The nanobody covers a largely helical face of its target, a DUF1877 family protein from Bacillales. The surface is rich in lysine and arginine, with leucine, alanine and tyrosine providing nonpolar patches between the charges.

Target sequence: MGHDISSYNEMGQEIGYIRFTKGDMLAPLFYDLFDANEYYAGVSGTGEVATLPLIQIKKALAAYSKLQAKDFGNKGNQEFLLWQREEMAKFINSCLQTARKEGAVNVFFG

Starting nanobody: QVQLQESGGGLVQAGGSLRLSCAASGRIDDFDAMGWYRQAPGKERELVATILVLGDTFYADSVRGRFTIARDNAKNTVYLQMNSLNPEDTAVYYCNAVYYDARYDTLYDYWGQGTQVTVSS

In silico complex, binder last:
């Protein structure tokens, strides 16, 4: 169990992926960035696909850009936390590249 | 309204270094993210590096460890230090800036005109 979140272009090709394990406190933060709390089901996503337009992806980047170290927590392995922060940024930037071309991306919240 | 101007491109031998600069006109301090993209002939434009308003940086896997992005807010300029260049780094490099203006719920996506980097073997 956990959150398996995938993004897709208009041809249905996967362009990004991020995973949060069960109980990972960064998962709620990730859903907040995308204004996607309706797809949050606790130990996983709802299993639904959202179509996120370019404006929403840019808003997610803007929100992410203002996060400070304290927003990611100070508990646990700091190397893992830095890695997961980078994974979130990679997901957002991949979505942004695709949405600039196609207007939107499809995101599965698993 | 904002213009981005790249400079510092050129021809360099493999293993060499270049430093790209992106200067902005106007209010650069408000950008949420600035970064560098590149496009080789016949390929799609791809992300190289980004730097966020609070200083976090991100790099494409192909350049991690070789390239460093840095921001000088006083000069409204972002730099890309490119070390250990190889022929696969040959591309036009574009500066990008993204700004979300919450006052008007408006998103701005600015691009420079590009600077050529050519790495010979």
């Amino acid at each position: 169990m956990g959150h398996d979140i995938s993004s897709y272009n208009e041809m249905g090709q996967e362009i990004g992926y991020i995973r949060f394990t069960k109980g990972d406190m960064l998962a709620p933060l990730f859903y907040d960035l995308f204004d996607a709390n309706e797809y949050y089901a606790g130990v996983s996503g709802t299993g639904e696909v959202a179509t996120l337009p370019l404006i929403q992806i840019k808003k997610a980047l803007a929100a992410y850009s203002k996060l400070q170290a304290k927003d990611f927590g100070n508990k646990g392995n700091q190397e893992f936390l830095l890695w997961q922060r980078e994974e979130m940024a990679k997901f957002i930037n991949s979505c942004l590249q695709t949405a600039r071309k196609e207007g939107a991306v499809n995101v599965f919240f698993g | 309204q904002v213009q981005l101007q790249e400079s510092g491109g050129g021809l360099v031998q493999a293993g060499g270094s270049l430093r790209l600069s992106c200067a902005a006109s106007g209010r650069i301090d408000d950008f949420d993210a600035m970064g560098w993209y590149r496009q080789a002939p016949g390929k799609e434009r791809e992300l190289v590096a980004t730097i966020l308003v609070l200083g976090d940086t991100f790099y494409a896997d192909s350049v991690r460890g070789r390239f460093t992005i840095a921001r000088d807010n006083a000069k409204n300029t972002v730099y890309l230090q490119m070390n250990s260049l190889n022929p696969e780094d040959t591309a036009v490099y574009y500066c990008n800036a993204v700004y979300y203006d919450a006052r008007y719920d408006t998103l701005y996506d600015y691009w420079g005109q590009g600077t050529q980097v050519t790495v010979s073997s």

Structures and outcomes are all computed, not measured: each effect comes from comparing predicted interfaces. Numbering is sequential along each chain, with no antibody scheme. Every mutation is in the binder, and each mutant is compared with the template, the best design so far.

We begin with L to E at position 52, and the modelled interface deteriorates sharply. This CDR2 leucine rests against target Y64 and S65, whereas the glutamate mutant cannot be placed reliably. Burying a charge there is probably costly.

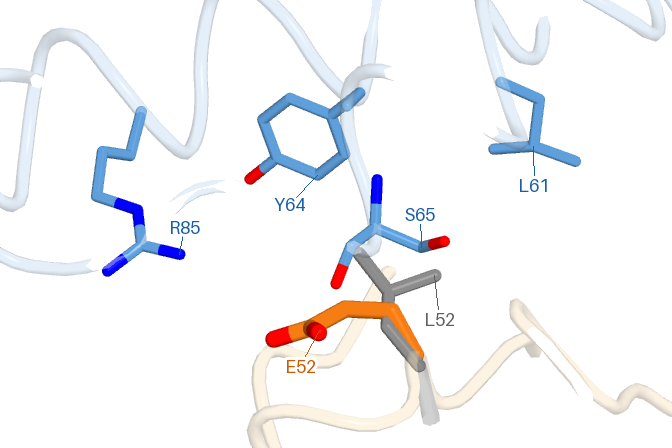
L to E at position 52 near target L61, Y64, S65 and R85, with the old side chain gray, the new one orange and target residues blue. These views use one predicted model apiece and draw its polar contacts as dashes; the description keeps to bonds found in a majority of the models.

L to P at position 107, in CDR3, outperforms the template in silico. Proline touches target I55 and K58 just as leucine does, and binder R45 loses a backbone hydrogen bond to target Q97, so the contacts do not explain the gain. Proline may stiffen the loop. This mutant becomes the template.

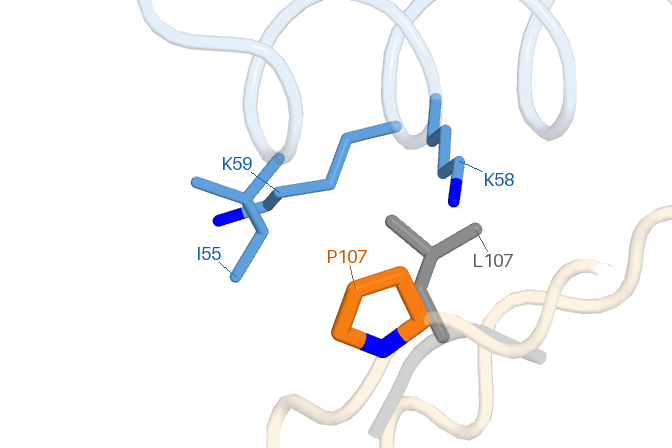
L to P at position 107, with target I55, K58 and K59.

With L to M at position 52 and F to M at position 58, the modelled interface deteriorates. Binder M52 reaches target L61 as well as Y64 and S65, while binder M58 keeps target A89 but trades Y64 and E86 for K90. New polar contacts appear elsewhere, but flexible methionines may fit less snugly than the residues they replace.

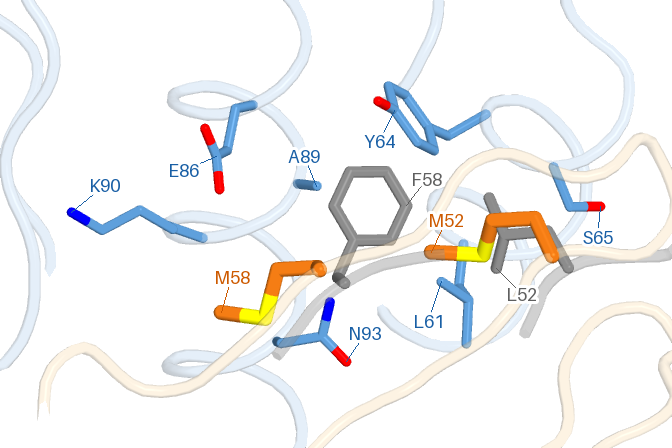
L to M at position 52 and F to M at position 58, with target L61, Y64, S65, A89 and K90.

Combining L to V at position 52 with D to Y at position 56 improves the modelled interface. Valine keeps the contacts with target Y64 and S65. Tyrosine gives up the aspartate's salt bridge to target R85 and lies against that arginine instead, a common arrangement for an aromatic ring. Binder D32 also gains a backbone hydrogen bond to target S65, and binder L54 and P107 reach target Q68 and K59, respectively. Neither mutation can be credited alone, and both enter the template.

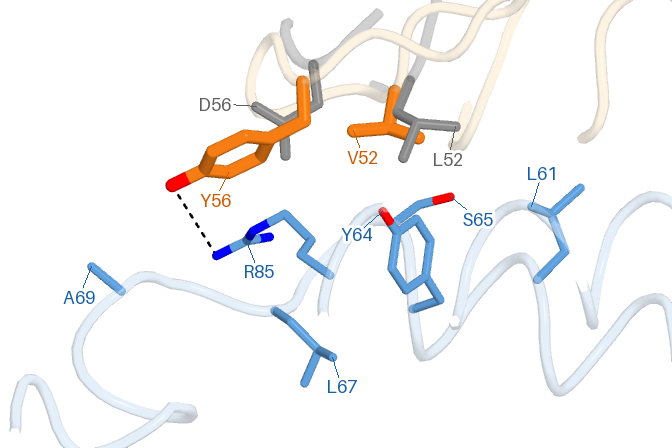
L to V at position 52 and D to Y at position 56, with target Y64, S65 and R85.

The mutant with Y to N at position 56 and D to S at position 109 underperforms badly in silico. It has no dependable placement on the target. The changes remove both the ring beside target R85 and the CDR3 carboxylate that pairs with target K58 and R100, and either loss could be responsible.

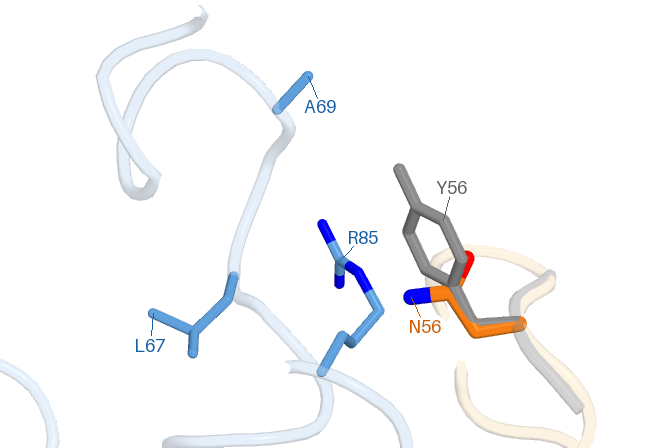
Y to N at position 56, laid onto the template's pose, with target L67, A69 and R85.

V to T at position 52 together with F to R at position 58 brings a steep deterioration, leaving the binder's position uncertain. Threonine puts a hydroxyl where valine meets target Y64 and S65. Arginine replaces a ring lying along target E86, A89 and K90, and might be repelled by that lysine.

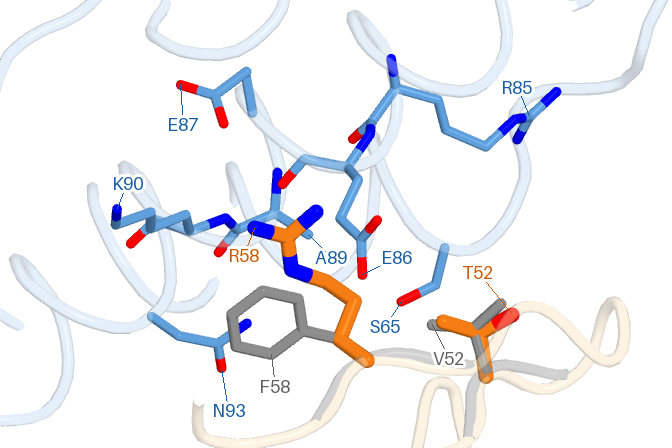
V to T at position 52 and F to R at position 58, laid onto the template's pose, with target S65, E86, A89 and K90.

On its own, F to K at position 58 also underperforms by a wide margin. No trustworthy complex emerges, although target E86 offers a potential partner. I infer that a positive charge is poorly suited to the patch around target A89 and K90.

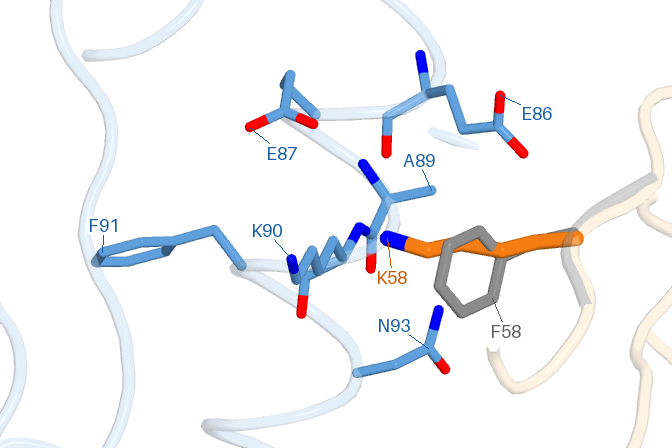
F to K at position 58, laid onto the template's pose, with target E86, A89 and K90.

In CDR1, D to T at position 32 makes the modelled interface much worse. The aspartate touches target A62, makes a backbone hydrogen bond with S65 and forms a salt bridge with K66. Threonine cannot supply the charge, which may be why the mutant finds no settled orientation.

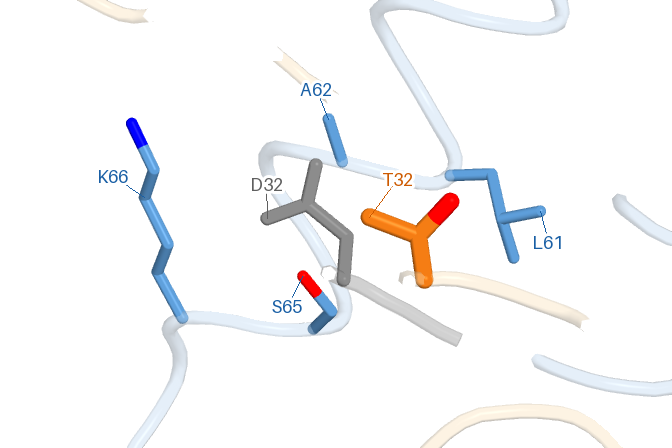
D to T at position 32, with target A62, S65 and K66.

For V to L at position 52 with F to V at position 58, the deterioration is large. Leucine keeps target Y64 and S65, but binder V58 only grazes target A89 and N93. Binder R64 comes close to the like charge of target K90, and binder P107 loses target K59. Since earlier templates carry leucine at 52, the lost ring is the likelier cause, though it is not isolated.

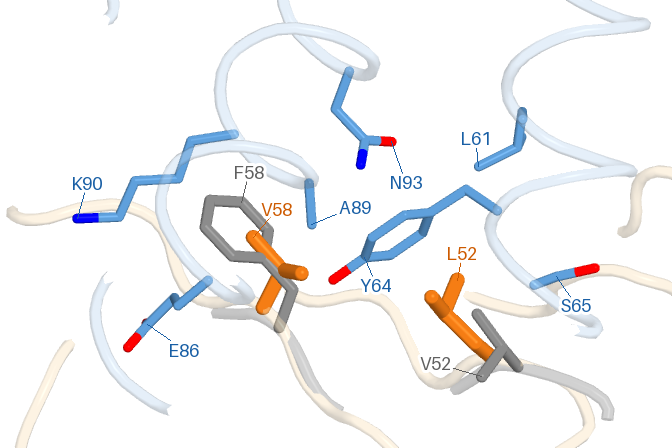
V to L at position 52 and F to V at position 58, with target Y64, S65, A89 and N93.

Y to F at position 56 with F to T at position 58 leaves the modelled interface essentially unchanged, and the template stays. Phenylalanine still lies against target R85, suggesting that the tyrosine hydroxyl is dispensable. Threonine retains only target A89, while binder D61 gains a salt bridge to target K90 that may offset the loss. A ring at 58 is therefore not obligatory, though the contacts do not fully explain why this pair fares better than the preceding one.

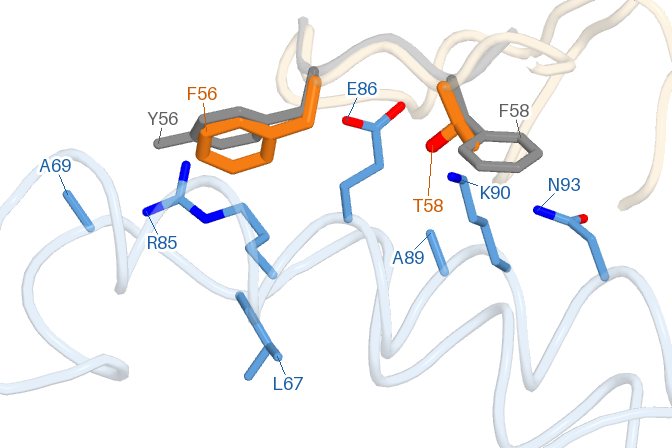
Y to F at position 56 and F to T at position 58, with target R85, E86, A89 and K90.

Pairing L to H at position 54 with Y to M at position 100 gives a mutant that underperforms in silico. Histidine keeps target K66 and Q68 and adds a hydrogen bond to the K66 backbone. Methionine, in CDR3, touches target K59 and A62 as the tyrosine does. With the partners preserved and hydrogen bonds gained, the contacts offer no clear reason for the decline.

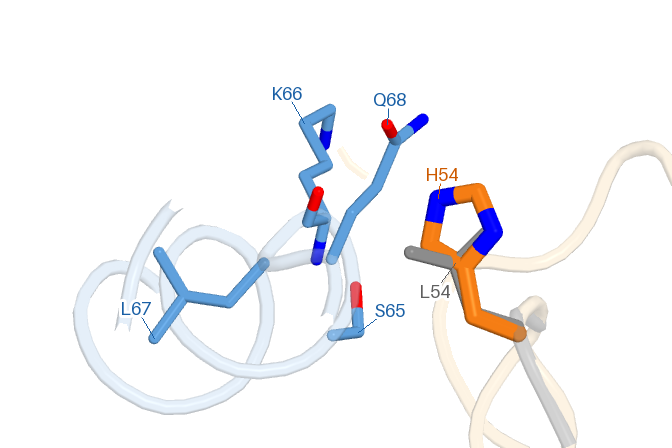
L to H at position 54, with target S65, K66 and Q68.

The modelled interface deteriorates severely with D to G at position 32, and no reliable arrangement is found. Glycine, like threonine, removes the carboxylate facing target K66. That two such different replacements fare alike points to the salt bridge as an anchor.

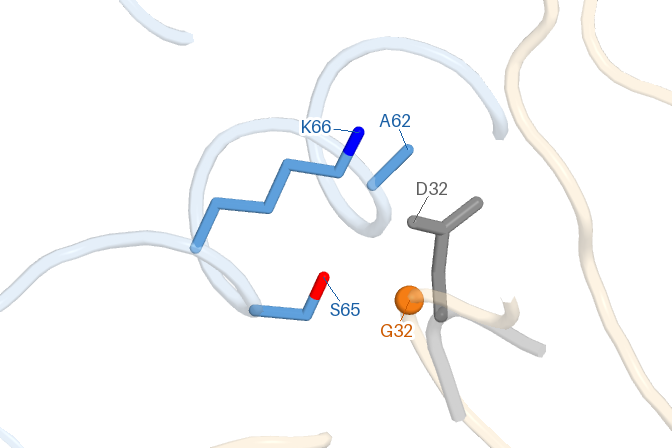
D to G at position 32, with target A62, S65 and K66.

L to D at position 54 plus P to L at position 107 falls far below the template in silico. Aspartate forms a salt bridge with target R85 but abandons K66 and Q68. In CDR3, leucine keeps target K58 while losing I55 and K59, and binder V98 parts from target L61. The new ion pair apparently cannot repay the packing lost in both loops.

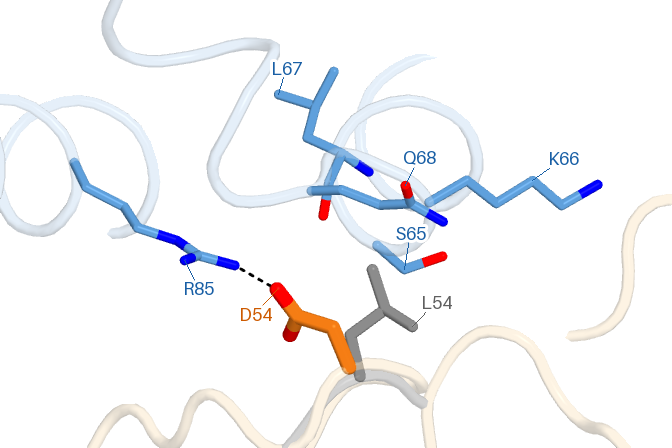
L to D at position 54 and P to L at position 107, with target K66, Q68 and R85.

With L to G at position 54 alone, the modelled interface again deteriorates greatly. A hydrogen bond between the glycine backbone and that of target S65 replaces leucine's contacts with K66 and Q68. The site seems to need a side chain covering those residues, although the added flexibility of glycine could also matter.

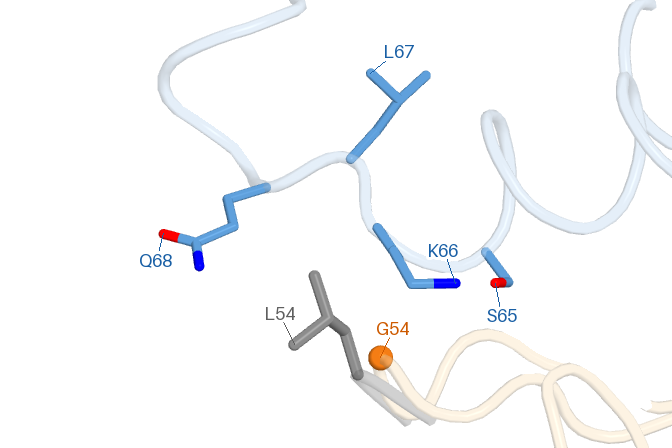
L to G at position 54, with target S65, K66 and Q68.

D to Y at position 30 with V to L at position 98 outperforms the template in silico. Neither residue at 30, in CDR1, makes lasting contact with the target. The longer CDR3 leucine keeps target L61 and extends to K58, so fuller packing is the plausible explanation, though an indirect effect from position 30 remains possible. Both mutations join the template.

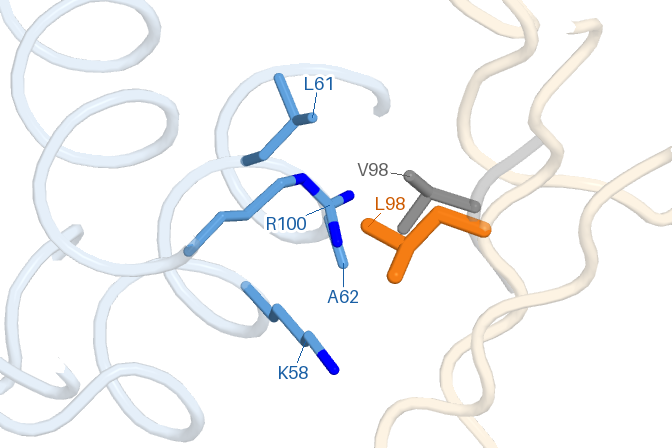
V to L at position 98, with target K58, L61, A62 and R100.

A mutant carrying Y to E at position 56 and F to K at position 58 underperforms heavily. Its placement is unresolved, with charges replacing the rings that meet target R85 and the stretch from E86 to N93. Lysine at 58 is already very damaging alone, so we learn little about the glutamate.

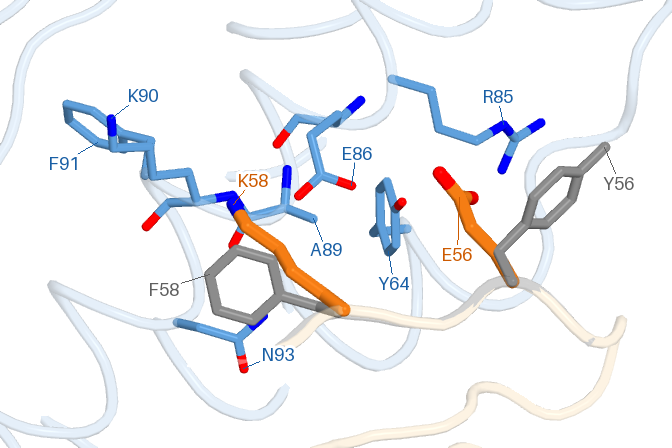
Y to E at position 56 and F to K at position 58, laid onto the template's pose, with target R85, E86, A89, K90 and N93.

D to S at position 109, by itself, causes a large deterioration of the modelled interface. The salt bridges to target K58 and R100 give way to a hydrogen bond with K58, and binder R64 loses its salt bridge to target E86. A neutral hydroxyl seems a poor substitute between two positive charges, and this mutation could account for the earlier decline when it accompanied asparagine at 56.

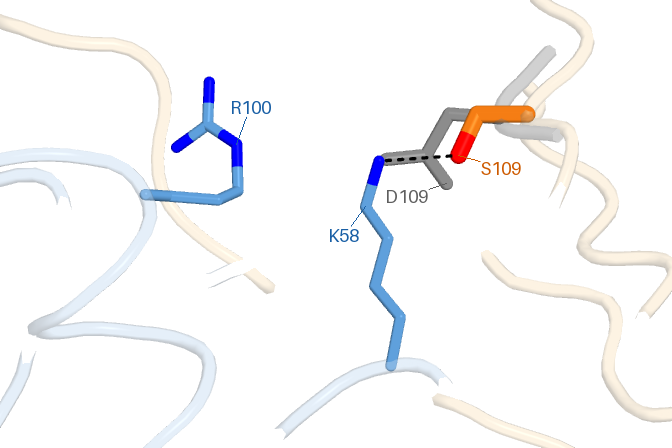
D to S at position 109, with target K58 and R100.

The best design overall carries D to Y at position 30, L to V at 52, D to Y at 56, V to L at 98 and L to P at 107. It far outperforms the starting nanobody in silico, and its interface is predicted with confidence.

Final nanobody: QVQLQESGGGLVQAGGSLRLSCAASGRIDYFDAMGWYRQAPGKERELVATIVVLGYTFYADSVRGRFTIARDNAKNTVYLQMNSLNPEDTAVYYCNALYYDARYDTPYDYWGQGTQVTVSS

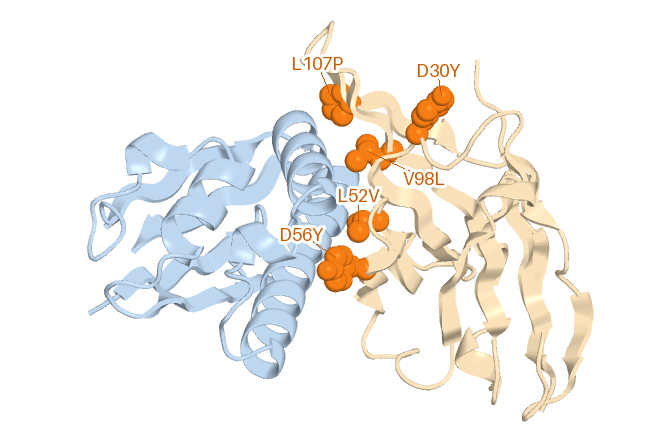
The final complex, with the target pale blue, the binder pale orange and side chains that differ from the start as orange spheres.

The predictions favor a binder that combines acidic anchors with close nonpolar packing. The anchors are aspartate at 32, facing target K66, and aspartate at 109, between target K58 and R100. In CDR2, the preferred set is a compact hydrophobic residue at 52 against target Y64 and S65, leucine at 54 over target K66 and Q68, an aromatic ring at 56 beside target R85, and phenylalanine at 58 along target A89 and K90. Threonine at 58 is tolerated in the company of phenylalanine at 56. In CDR3, proline at 107 is favored against target I55, K58 and K59, as is leucine at 98 on target K58 and L61, though the evidence for that leucine comes from a paired change.

The predictions argue against neutralizing either anchor, burying a charge at 52, stripping the side chain from 54 or placing a positive charge at 58. Basic as this surface is, an extra acid is no guarantee of a better modelled interface, especially where it displaces a side chain that already fits.